# Substitutions in an antibody Fv against ribosomal protein bL21

The target is bacterial large ribosomal subunit protein bL21: MATYAIVRDGGKQYRVTVGETLELDRVGIESGKKLTLSEVLLVGEGDSVKVGKPLVSGASVEVESLGEVKGDKLFPFFYRPKKNSSRRKKGHRQHYTRVKVTAVKG

The starting Fv, with its heavy (HC) and light (LC) chains each numbered sequentially: VH: QVQLVQSGAEVKKPGSSVKVSCKASGYIFELYALSWVRQAPGQGLEYLGYIFPILDKINYNDKFKGRVTITADKSTSTAYMELSSLRSEDTAVYYCARLQIFYYEDNEDVWGQGTMVTVSS VL: DVVMTQSPLSLPVTLGQPASISCRSSQSLLDSKGDNLLYWFQQRPGQSPRRLIYKASNRDSGVPDRFSGSGSGTDFTLKISRVEAEDVGVYYCMQTIKGRVTFGQGTKLEIK

Backbone model:
């Protein structure tokens, strides 16, 4: 039976198993760098579930960075700006770090 | 205090649908599976299905497959059960409950107060 | 699916006397970890069900010690050592093997 976990990182929650990839709201993390995600809310194996209070003691998830990725650009609905508008709405992209789950400890 | 509070009683005509809500409080809603059970007047308990929100996992009793839809809104900590194509035999009290479908180390029994749904022509 | 059969379906009991309720399943309820996935509930008149026993023999917090569960595999028993007036209601067994839930038919306990 495969072990899985629910981790919290940057205010978001992720379901993880070894070998899966995730996109975290972290930036500036070099490809190949290893991280430990320590905010584990839940660890499960098959139908057995250990729920944290709020965190599961001694649990962690190890990941390896695959590098930074850019999300889709976000645009509001456009109206043509009036003349003399000092502001033109620019699209922006959220930046993520794609990681691969290398271990689930719990 | 862990609580499950359900929406009020409903009277429906045959062929229509009903949607019952179950608002959870006192625990982290998405980390526990939440089940639906019904009880027709004078009858036993009948299982409908569950939702496990953080896993995006839903399971239905095959008897109700195609007529029951279970959903959850994590932002409001509320689960919903919708039953379509209502018949008079669907008249029952509908409960939400945290049943031990999965083996929780901290295993607390919690039931909603029940929602009476009456289907009559 | 797993069929759960309770007996008796009606159980009149004299106050202070023991009561026993049987629950049989069509398949073993023993999981790979050695736990029996069998649960007992009490439903008092006009109330939501309340769990009494989990995993066949473990009494929930706040449940009087006159309630006990026993059995393994396919045969399970709920016992009340001395019935009190507050024990009136319907008792259900429930199974969760393979993530599928089935209730027994219920046993109505009454004071005679």
């Amino acid at each position: 039976m495969a072990t899985y976990a629910i981790v919290r990182d940057g205010g978001k929650q992720y379901r993880v198993t070894v070998g899966e990839t995730l996109e975290l709201d972290r930036v500036g993390i070099e490809s190949g760098k290893k991280l430990t995600l320590s905010e584990v809310l839940l660890v499960g194996e098959g139908d057995s579930v250990k729920v944290g209070k709020p965190l599961v003691s001694g649990a962690s998830v190890e990941v390896e960075s695959l590098g930074e990725v850019k999300g889709d650009k976000l645009f509001p609905f456009f109206y043509r700006p009036k003349k003399n508008s000092s502001r033109r709405k620019k699209g922006h992209r959220q930046h993520y770090t794609r990681v691969k789950v290398t271990a689930v400890k719990g | 205090q862990v609580q499950l509070v359900q929406s009020g009683a409903e009277v429906k005509k045959p062929g229509s649908s009903v949607k019952v809500s179950c608002k959870a409080s006192g625990y982290i809603f998405e980390l526990y599976a939440l089940s639906w059970v019904r009880q027709a007047p004078g009858q036993g308990l009948e299982y409908l299905g569950y939702i496990f929100p953080i896993l995006d996992k839903i399971n239905y009793n095959d008897k109700f497959k195609g007529r029951v839809t279970i959903t959850a809104d994590k932002s409001t900590s509320t689960a919903y059960m919708e039953l379509s194509s209502l018949r008079s035999e669907d008249t029952a009290v509908y409960y939400c409950a945290r049943l031990q479908i999965f083996y929780y180390e901290d295993n607390e029994d919690v039931w909603g107060q029940g929602t009476m749904v009456t289907v009559s022509s | 699916d797993v069929v759960m059969t309770q007996s008796p379906l009606s159980l009149p009991v004299t106050l202070g006397q023991p009561a026993s309720i049987s629950c049989r399943s069509s398949q073993s309820l023993l999981d790979s970890k050695g736990d029996n996935l069998l649960y007992w509930f009490q439903q008092r008149p006009g109330q939501s069900p309340r769990r009494l026993i989990y995993k066949a023999s473990n009494r929930d917090s706040g449940v009087p010690d006159r309630f006990s569960g026993s059995g393994s595999g396919t045969d399970f028993t709920l016992k009340i050592s001395r019935v009190e007036a507050e024990d009136v209601g319907v008792y259900y067994c429930m199974q969760t093997i393979k993530g599928r839930v089935t209730f027994g038919q219920g046993t109505k306990l009454e004071i005679k």

Every structure and effect described here comes from a computed model of the interface, not from measurement.

## 1. HC leucine 31 to lysine

HC Leu31, in CDR-H1, rests against target Leu41 and Val51. With lysine there, predicted binding is much stronger, and this mutant becomes the parent.

The lysine keeps those contacts and adds hydrogen bonds to the target backbone at Leu41, Gly52 and Pro54. Its methylenes probably stand in for leucine while its amine reaches exposed carbonyls. Elsewhere, HC Ile28 now meets target Lys53, and HC Leu55 meets target Ile6.

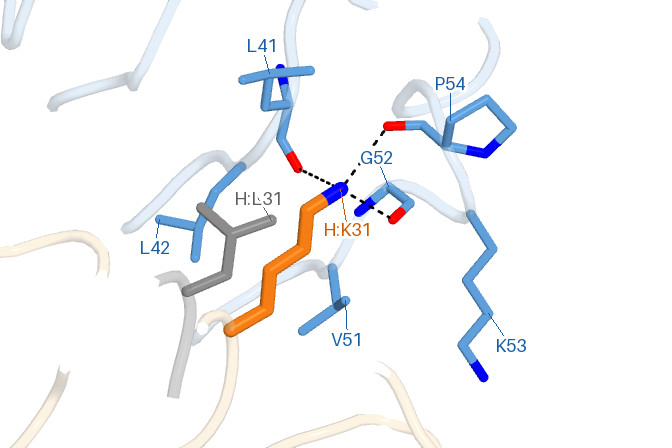
HC leucine 31 (gray) to lysine (orange), with target Leu41, Leu42 and Val51 through Pro54 in blue. These views use one predicted model apiece and draw its polar contacts as dashes; the text counts only contacts that most of the models share.

## 2. HC tyrosine 103 to aspartate

In the parent, HC Tyr103 of CDR-H3 pairs its backbone with that of target Asp47 and Val49. Aspartate is predicted to be severely damaging.

The complex can no longer be modelled reliably. Aspartate could make the same backbone bonds in principle, but it favors extended structure less and would bring negative charge close to target Asp47.

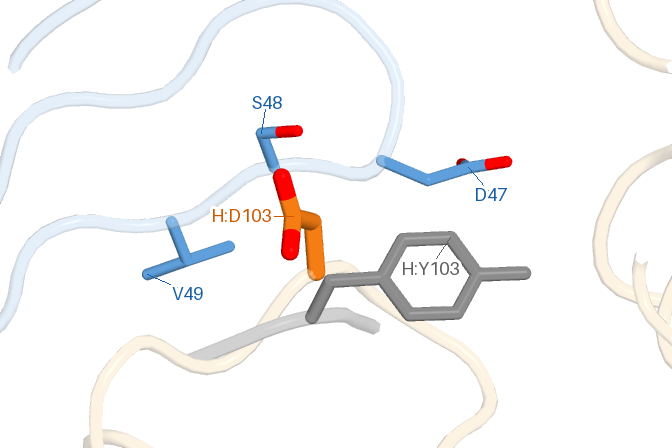
HC tyrosine 103 to aspartate, overlaid on the parent's pose beside target Asp47, Ser48 and Val49.

## 3. HC aspartate 109 to glutamate

HC Asp109, near the end of CDR-H3, has no consistent contact with the target. Lengthening it to glutamate makes predicted binding far weaker.

No dependable pose emerges, and the contacts offer no explanation. Any effect in this parent is presumably indirect, perhaps through the shape of the loop.

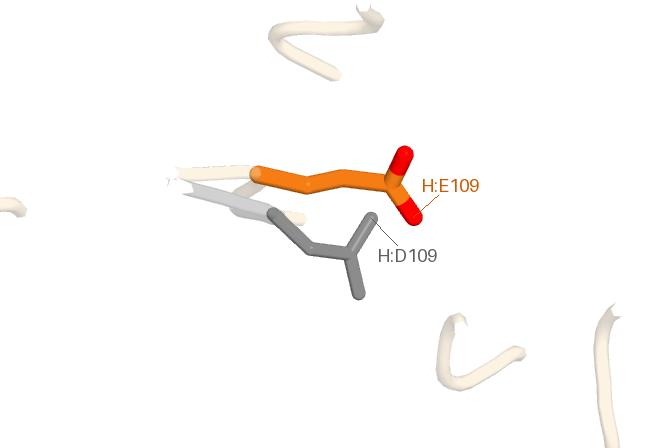
HC aspartate 109 to glutamate, overlaid on the parent's pose, with no target residue near enough to draw.

## 4. HC isoleucine 101 to leucine

HC Ile101 in CDR-H3 only grazes target Asp47. Its isomer leucine is predicted to be very damaging, and the Fv's placement becomes uncertain.

So slight a contact hardly accounts for the loss. The beta-branched side chain may instead brace the loop that presents HC Phe102 and Tyr103.

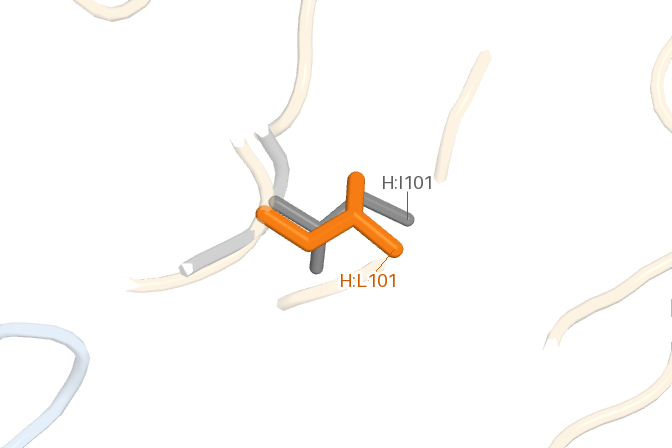
HC isoleucine 101 to leucine, superposed on the parent's pose, with no target residue in range.

## 5. HC tyrosine 32 to leucine

HC Tyr32 in CDR-H1 lies against target Val51. Predicted binding is much weaker for the leucine mutant.

There is no trustworthy pose from which to read new contacts. Hydrophobicity alone seems insufficient here, and the ring's flat shape, reach or hydroxyl may matter.

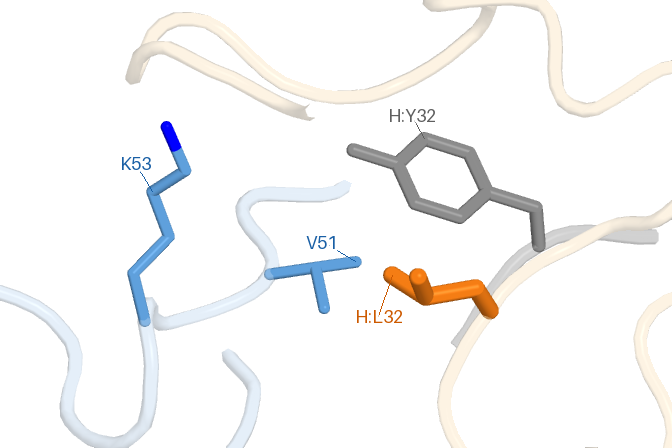
HC tyrosine 32 to leucine, with target Val51 and Lys53.

## 6. HC lysine 31 to glutamine

HC Lys31 bonds to the target backbone at Leu41, Gly52 and Pro54 while leaning on Leu41 and Val51. Glutamine gives weaker predicted binding, so lysine stays.

The hydrogen bonds survive, but the side chain now rests on target Pro54 instead. HC Tyr103 loses its backbone bond to target Asp47, and HC Tyr104 loses target Val49. HC Ile28 moves from target Lys53 to Pro54, and HC Leu55 gains target Leu42. Lysine apparently offers more than hydrogen bonding, plausibly its charge and its longer aliphatic stem.

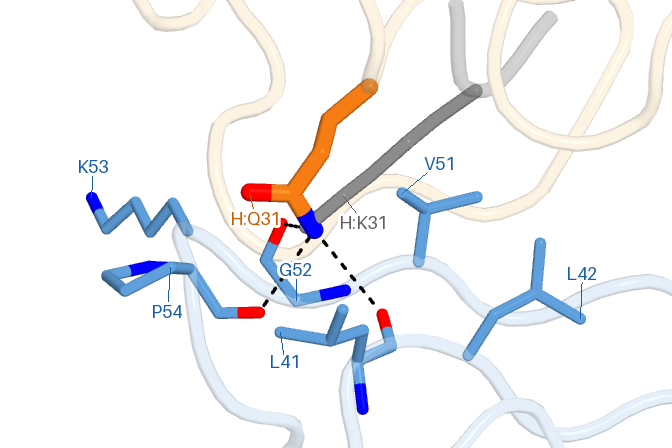
HC lysine 31 to glutamine, with target Leu41, Leu42 and Val51 through Pro54.

## 7. HC phenylalanine 102 to asparagine

HC Phe102 in CDR-H3 covers target Asp47 and Val49. The substitution to asparagine is predicted to be highly damaging.

The mutant finds no convincing position on the target. A small polar amide is probably a poor replacement for a broad nonpolar face against valine.

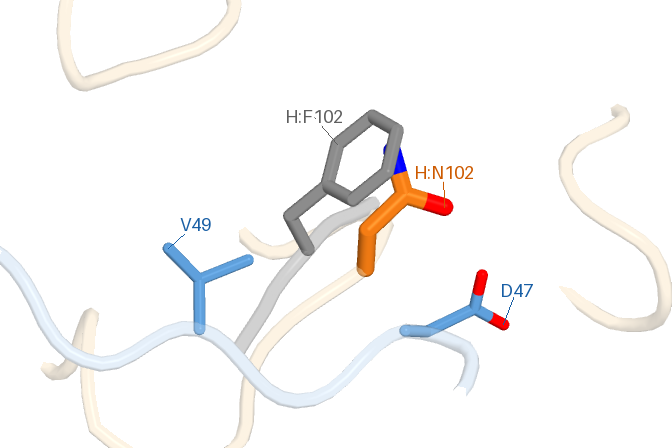
HC phenylalanine 102 to asparagine, overlaid on the parent's pose with target Asp47 and Val49.

## 8. HC isoleucine 28 to aspartate

HC Ile28 in CDR-H1 touches target Lys53. Aspartate is predicted to be advantageous, and the new parent carries it along with HC Lys31.

HC Asp28 makes no persistent contact, and HC Lys31 gives up its hydrogen bond to target Leu41, so the contacts do not explain the gain. An acid may suit this position through better solvation or longer-range attraction to target Lys53.

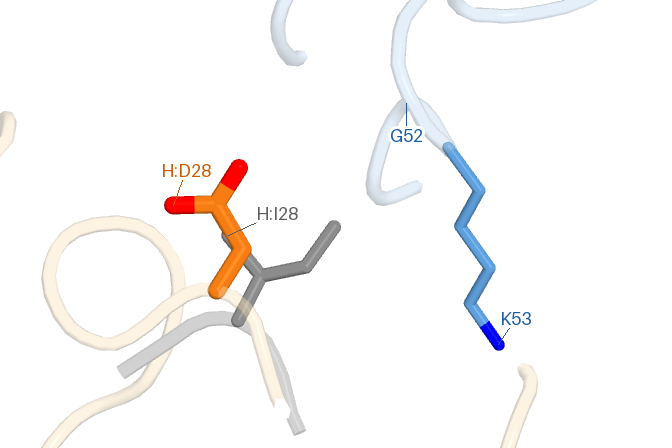
HC isoleucine 28 to aspartate, with target Gly52 and Lys53.

## 9. HC tyrosine 32 to isoleucine and LC lysine 33 to asparagine

HC Tyr32 contacts target Val51, while LC Lys33 in CDR-L1 hydrogen-bonds to target Ser48. Replacing both leaves predicted binding far weaker.

The pose is too uncertain to interpret. Losing the ring, shortening the hydrogen-bond donor or both could be responsible, and this mutant cannot separate them.

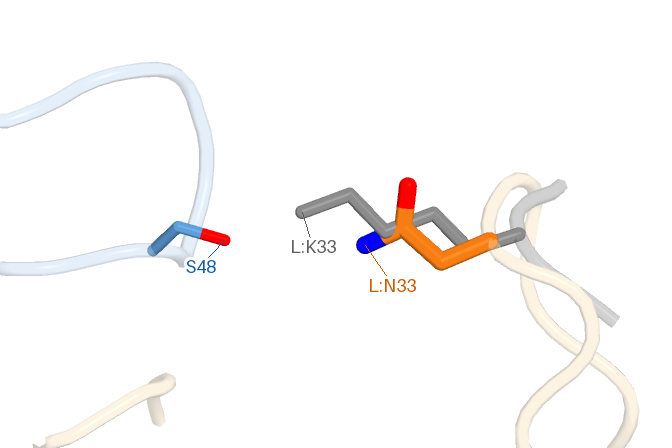
LC lysine 33 to asparagine, superposed on the parent's pose beside target Ser48.

## 10. LC glycine 99 to lysine

LC Gly99 in CDR-L3 has no regular partner on the target. Lysine is predicted to be tolerated, with essentially no change, and the parent is retained.

The new side chain forms a salt bridge with target Asp47. The cost of desolvating the charges, or of giving up glycine's backbone freedom, may offset that attraction.

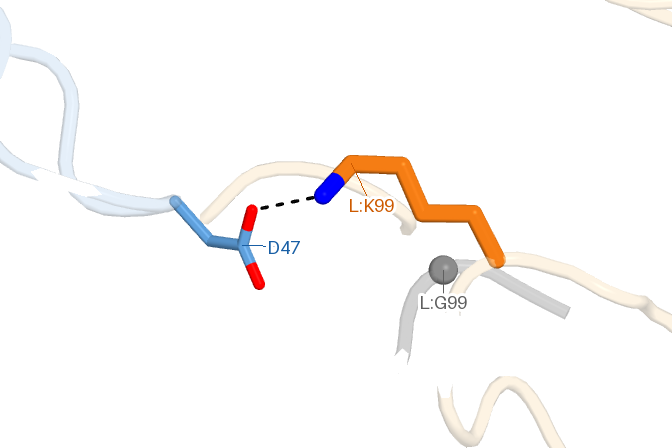
LC glycine 99 to lysine, with target Asp47.

## 11. HC aspartate 109 to glutamate and LC glycine 99 to lysine

Neither HC Asp109 nor LC Gly99 consistently touches the target in the parent. With both substitutions, predicted binding is stronger, and the pair is carried forward.

LC Lys99 again bridges to target Asp47, while HC Glu109 makes no lasting contact. Since the lysine alone is neutral, the glutamate appears to contribute, perhaps by adjusting CDR-H3. Yet it is predicted to be very damaging in mutant 3, which lacks both LC Lys99 and HC Asp28. Its effect seems to depend on context, and either residue could supply that context.

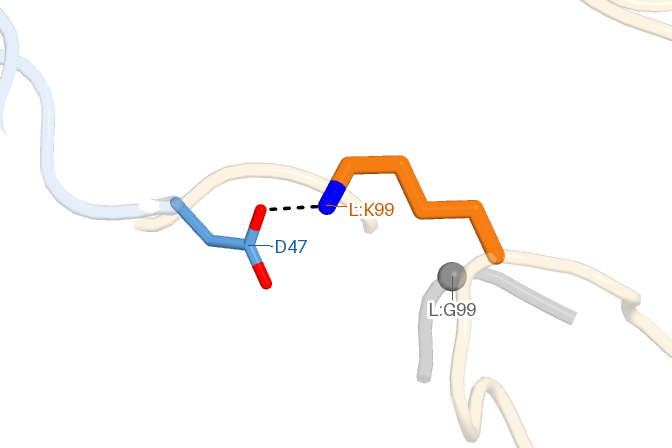
LC glycine 99 to lysine in the double mutant, with target Asp47.

## 12. HC glutamate 30 to arginine

HC Glu30 in CDR-H1 just brushes target Gln13. Reversing its charge is predicted to be strongly damaging.

Arginine touches Gln13 just as lightly, and HC Tyr103 gains a contact with target Ser48, neither of which explains the loss. Electrostatics might, since the site includes target Arg15, Lys50 and Lys53.

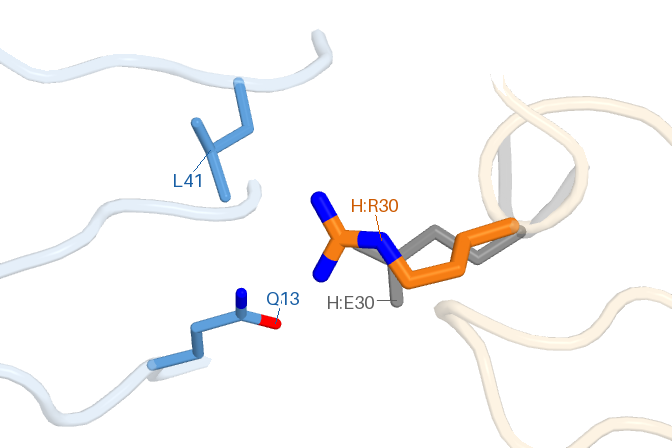
HC glutamate 30 to arginine, with target Gln13 and Leu41.

## 13. HC tyrosine 103 to leucine and HC glutamate 105 to tyrosine

HC Tyr103 pairs with the target backbone at Asp47 and Val49 and also lies against Asp47. HC Glu105 only skims target Val49 and Lys50. Predicted binding of the double mutant is much weaker.

HC Leu103 contacts target Val49 and Val51, and HC Tyr105 settles against target Lys50, but the backbone bonds from position 103 are gone. The added packing apparently cannot replace that pairing, although neither substitution can be blamed individually.

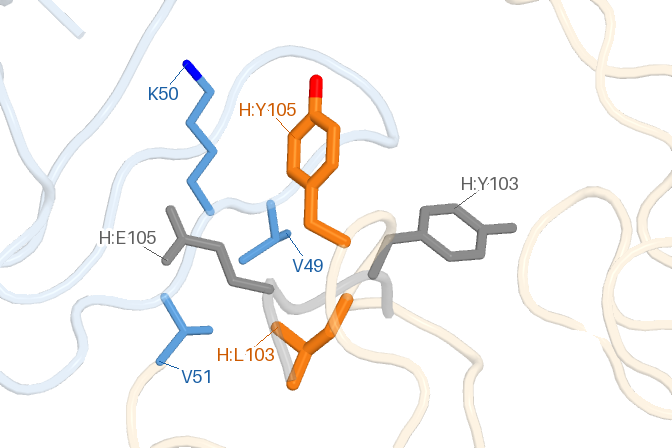
HC tyrosine 103 to leucine and glutamate 105 to tyrosine, with the parent overlaid on the new pose beside target Val49, Lys50 and Val51.

## 14. HC tyrosine 32 to isoleucine

HC Tyr32, still against target Val51, now changes to isoleucine on its own. This is predicted to be severely damaging, with no reliable pose.

The substitution could therefore account for mutant 9, leaving the effect of LC Asn33 unknown. Leucine and isoleucine fare alike, which suggests that an aliphatic side chain cannot do this tyrosine's job.

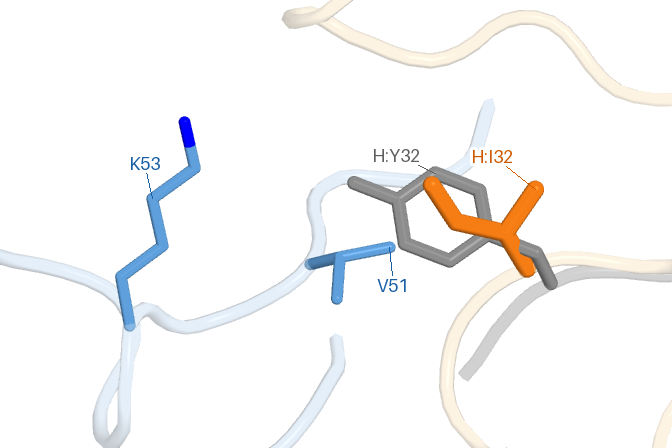
HC tyrosine 32 to isoleucine, with target Val51 and Lys53.

## 15. HC glutamine 100 to leucine

HC Gln100 in CDR-H3 makes no sustained contact with the target. With leucine, predicted binding is far weaker.

Leucine finds no stable target partner either, but the Fv shifts on the target. The glutamine may support the loop through internal polar interactions that leucine cannot make.

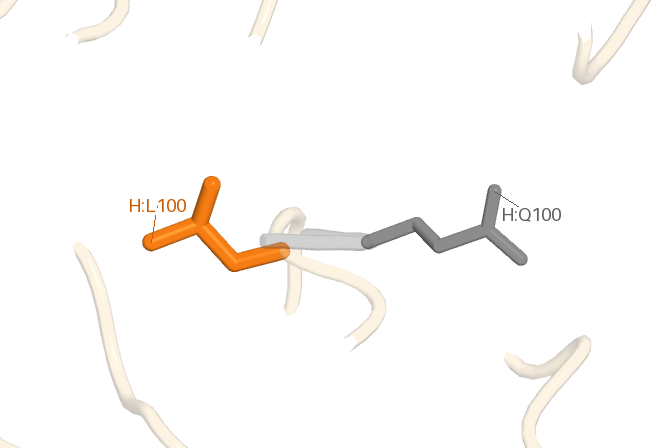
HC glutamine 100 to leucine, with the parent overlaid on the new pose and no target residue close enough to show.

## The final design and what the target favors

The best design is mutant 11: VH: QVQLVQSGAEVKKPGSSVKVSCKASGYDFEKYALSWVRQAPGQGLEYLGYIFPILDKINYNDKFKGRVTITADKSTSTAYMELSSLRSEDTAVYYCARLQIFYYEDNEEVWGQGTMVTVSS VL: DVVMTQSPLSLPVTLGQPASISCRSSQSLLDSKGDNLLYWFQQRPGQSPRRLIYKASNRDSGVPDRFSGSGSGTDFTLKISRVEAEDVGVYYCMQTIKKRVTFGQGTKLEIK

It carries HC Asp28, HC Lys31, HC Glu109 and LC Lys99. Its interface is modelled with confidence, and predicted binding is much stronger than at the start.

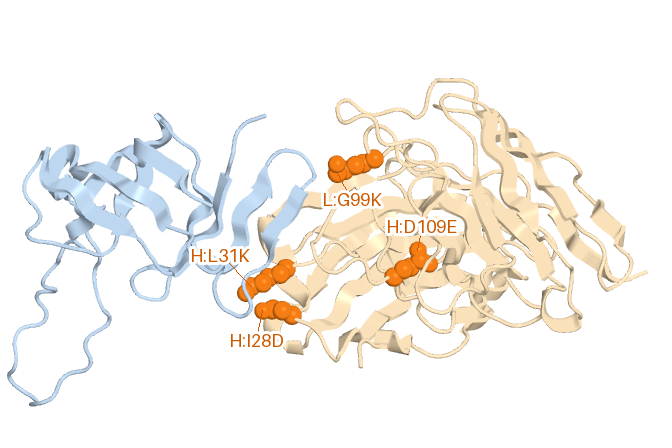
The final complex, with the target pale blue, the Fv pale orange and the substituted side chains as orange spheres.

The predictions favor a binder that pairs with the target backbone at Asp47 and Val49, as HC Tyr103 does, and covers target Val49 and Val51 with aromatic rings, here HC Tyr32, Phe102 and Tyr104. At HC 31 they prefer lysine, which combines nonpolar contact with hydrogen bonds to target Gly52 and Pro54. HC Phe52, Ile54 and Leu55 cover target Tyr4, Ile6, Leu41 and Leu42, though alternatives there are untested.

Around this core, the favored design has acids at HC 28 and 30, a salt bridge from HC Asp106 to target Lys53, and a hydrogen bond from LC Lys33 to target Ser48. LC Lys99 bridges to target Asp47, with a predicted gain only alongside HC Glu109.

The predictions argue against aliphatic residues at HC 32, a small polar residue at HC 102, aspartate at HC 103 and arginine at HC 30. They also call for care at HC 100, 101 and 109, where even modest substitutions can greatly weaken predicted binding despite little or no contact with the target.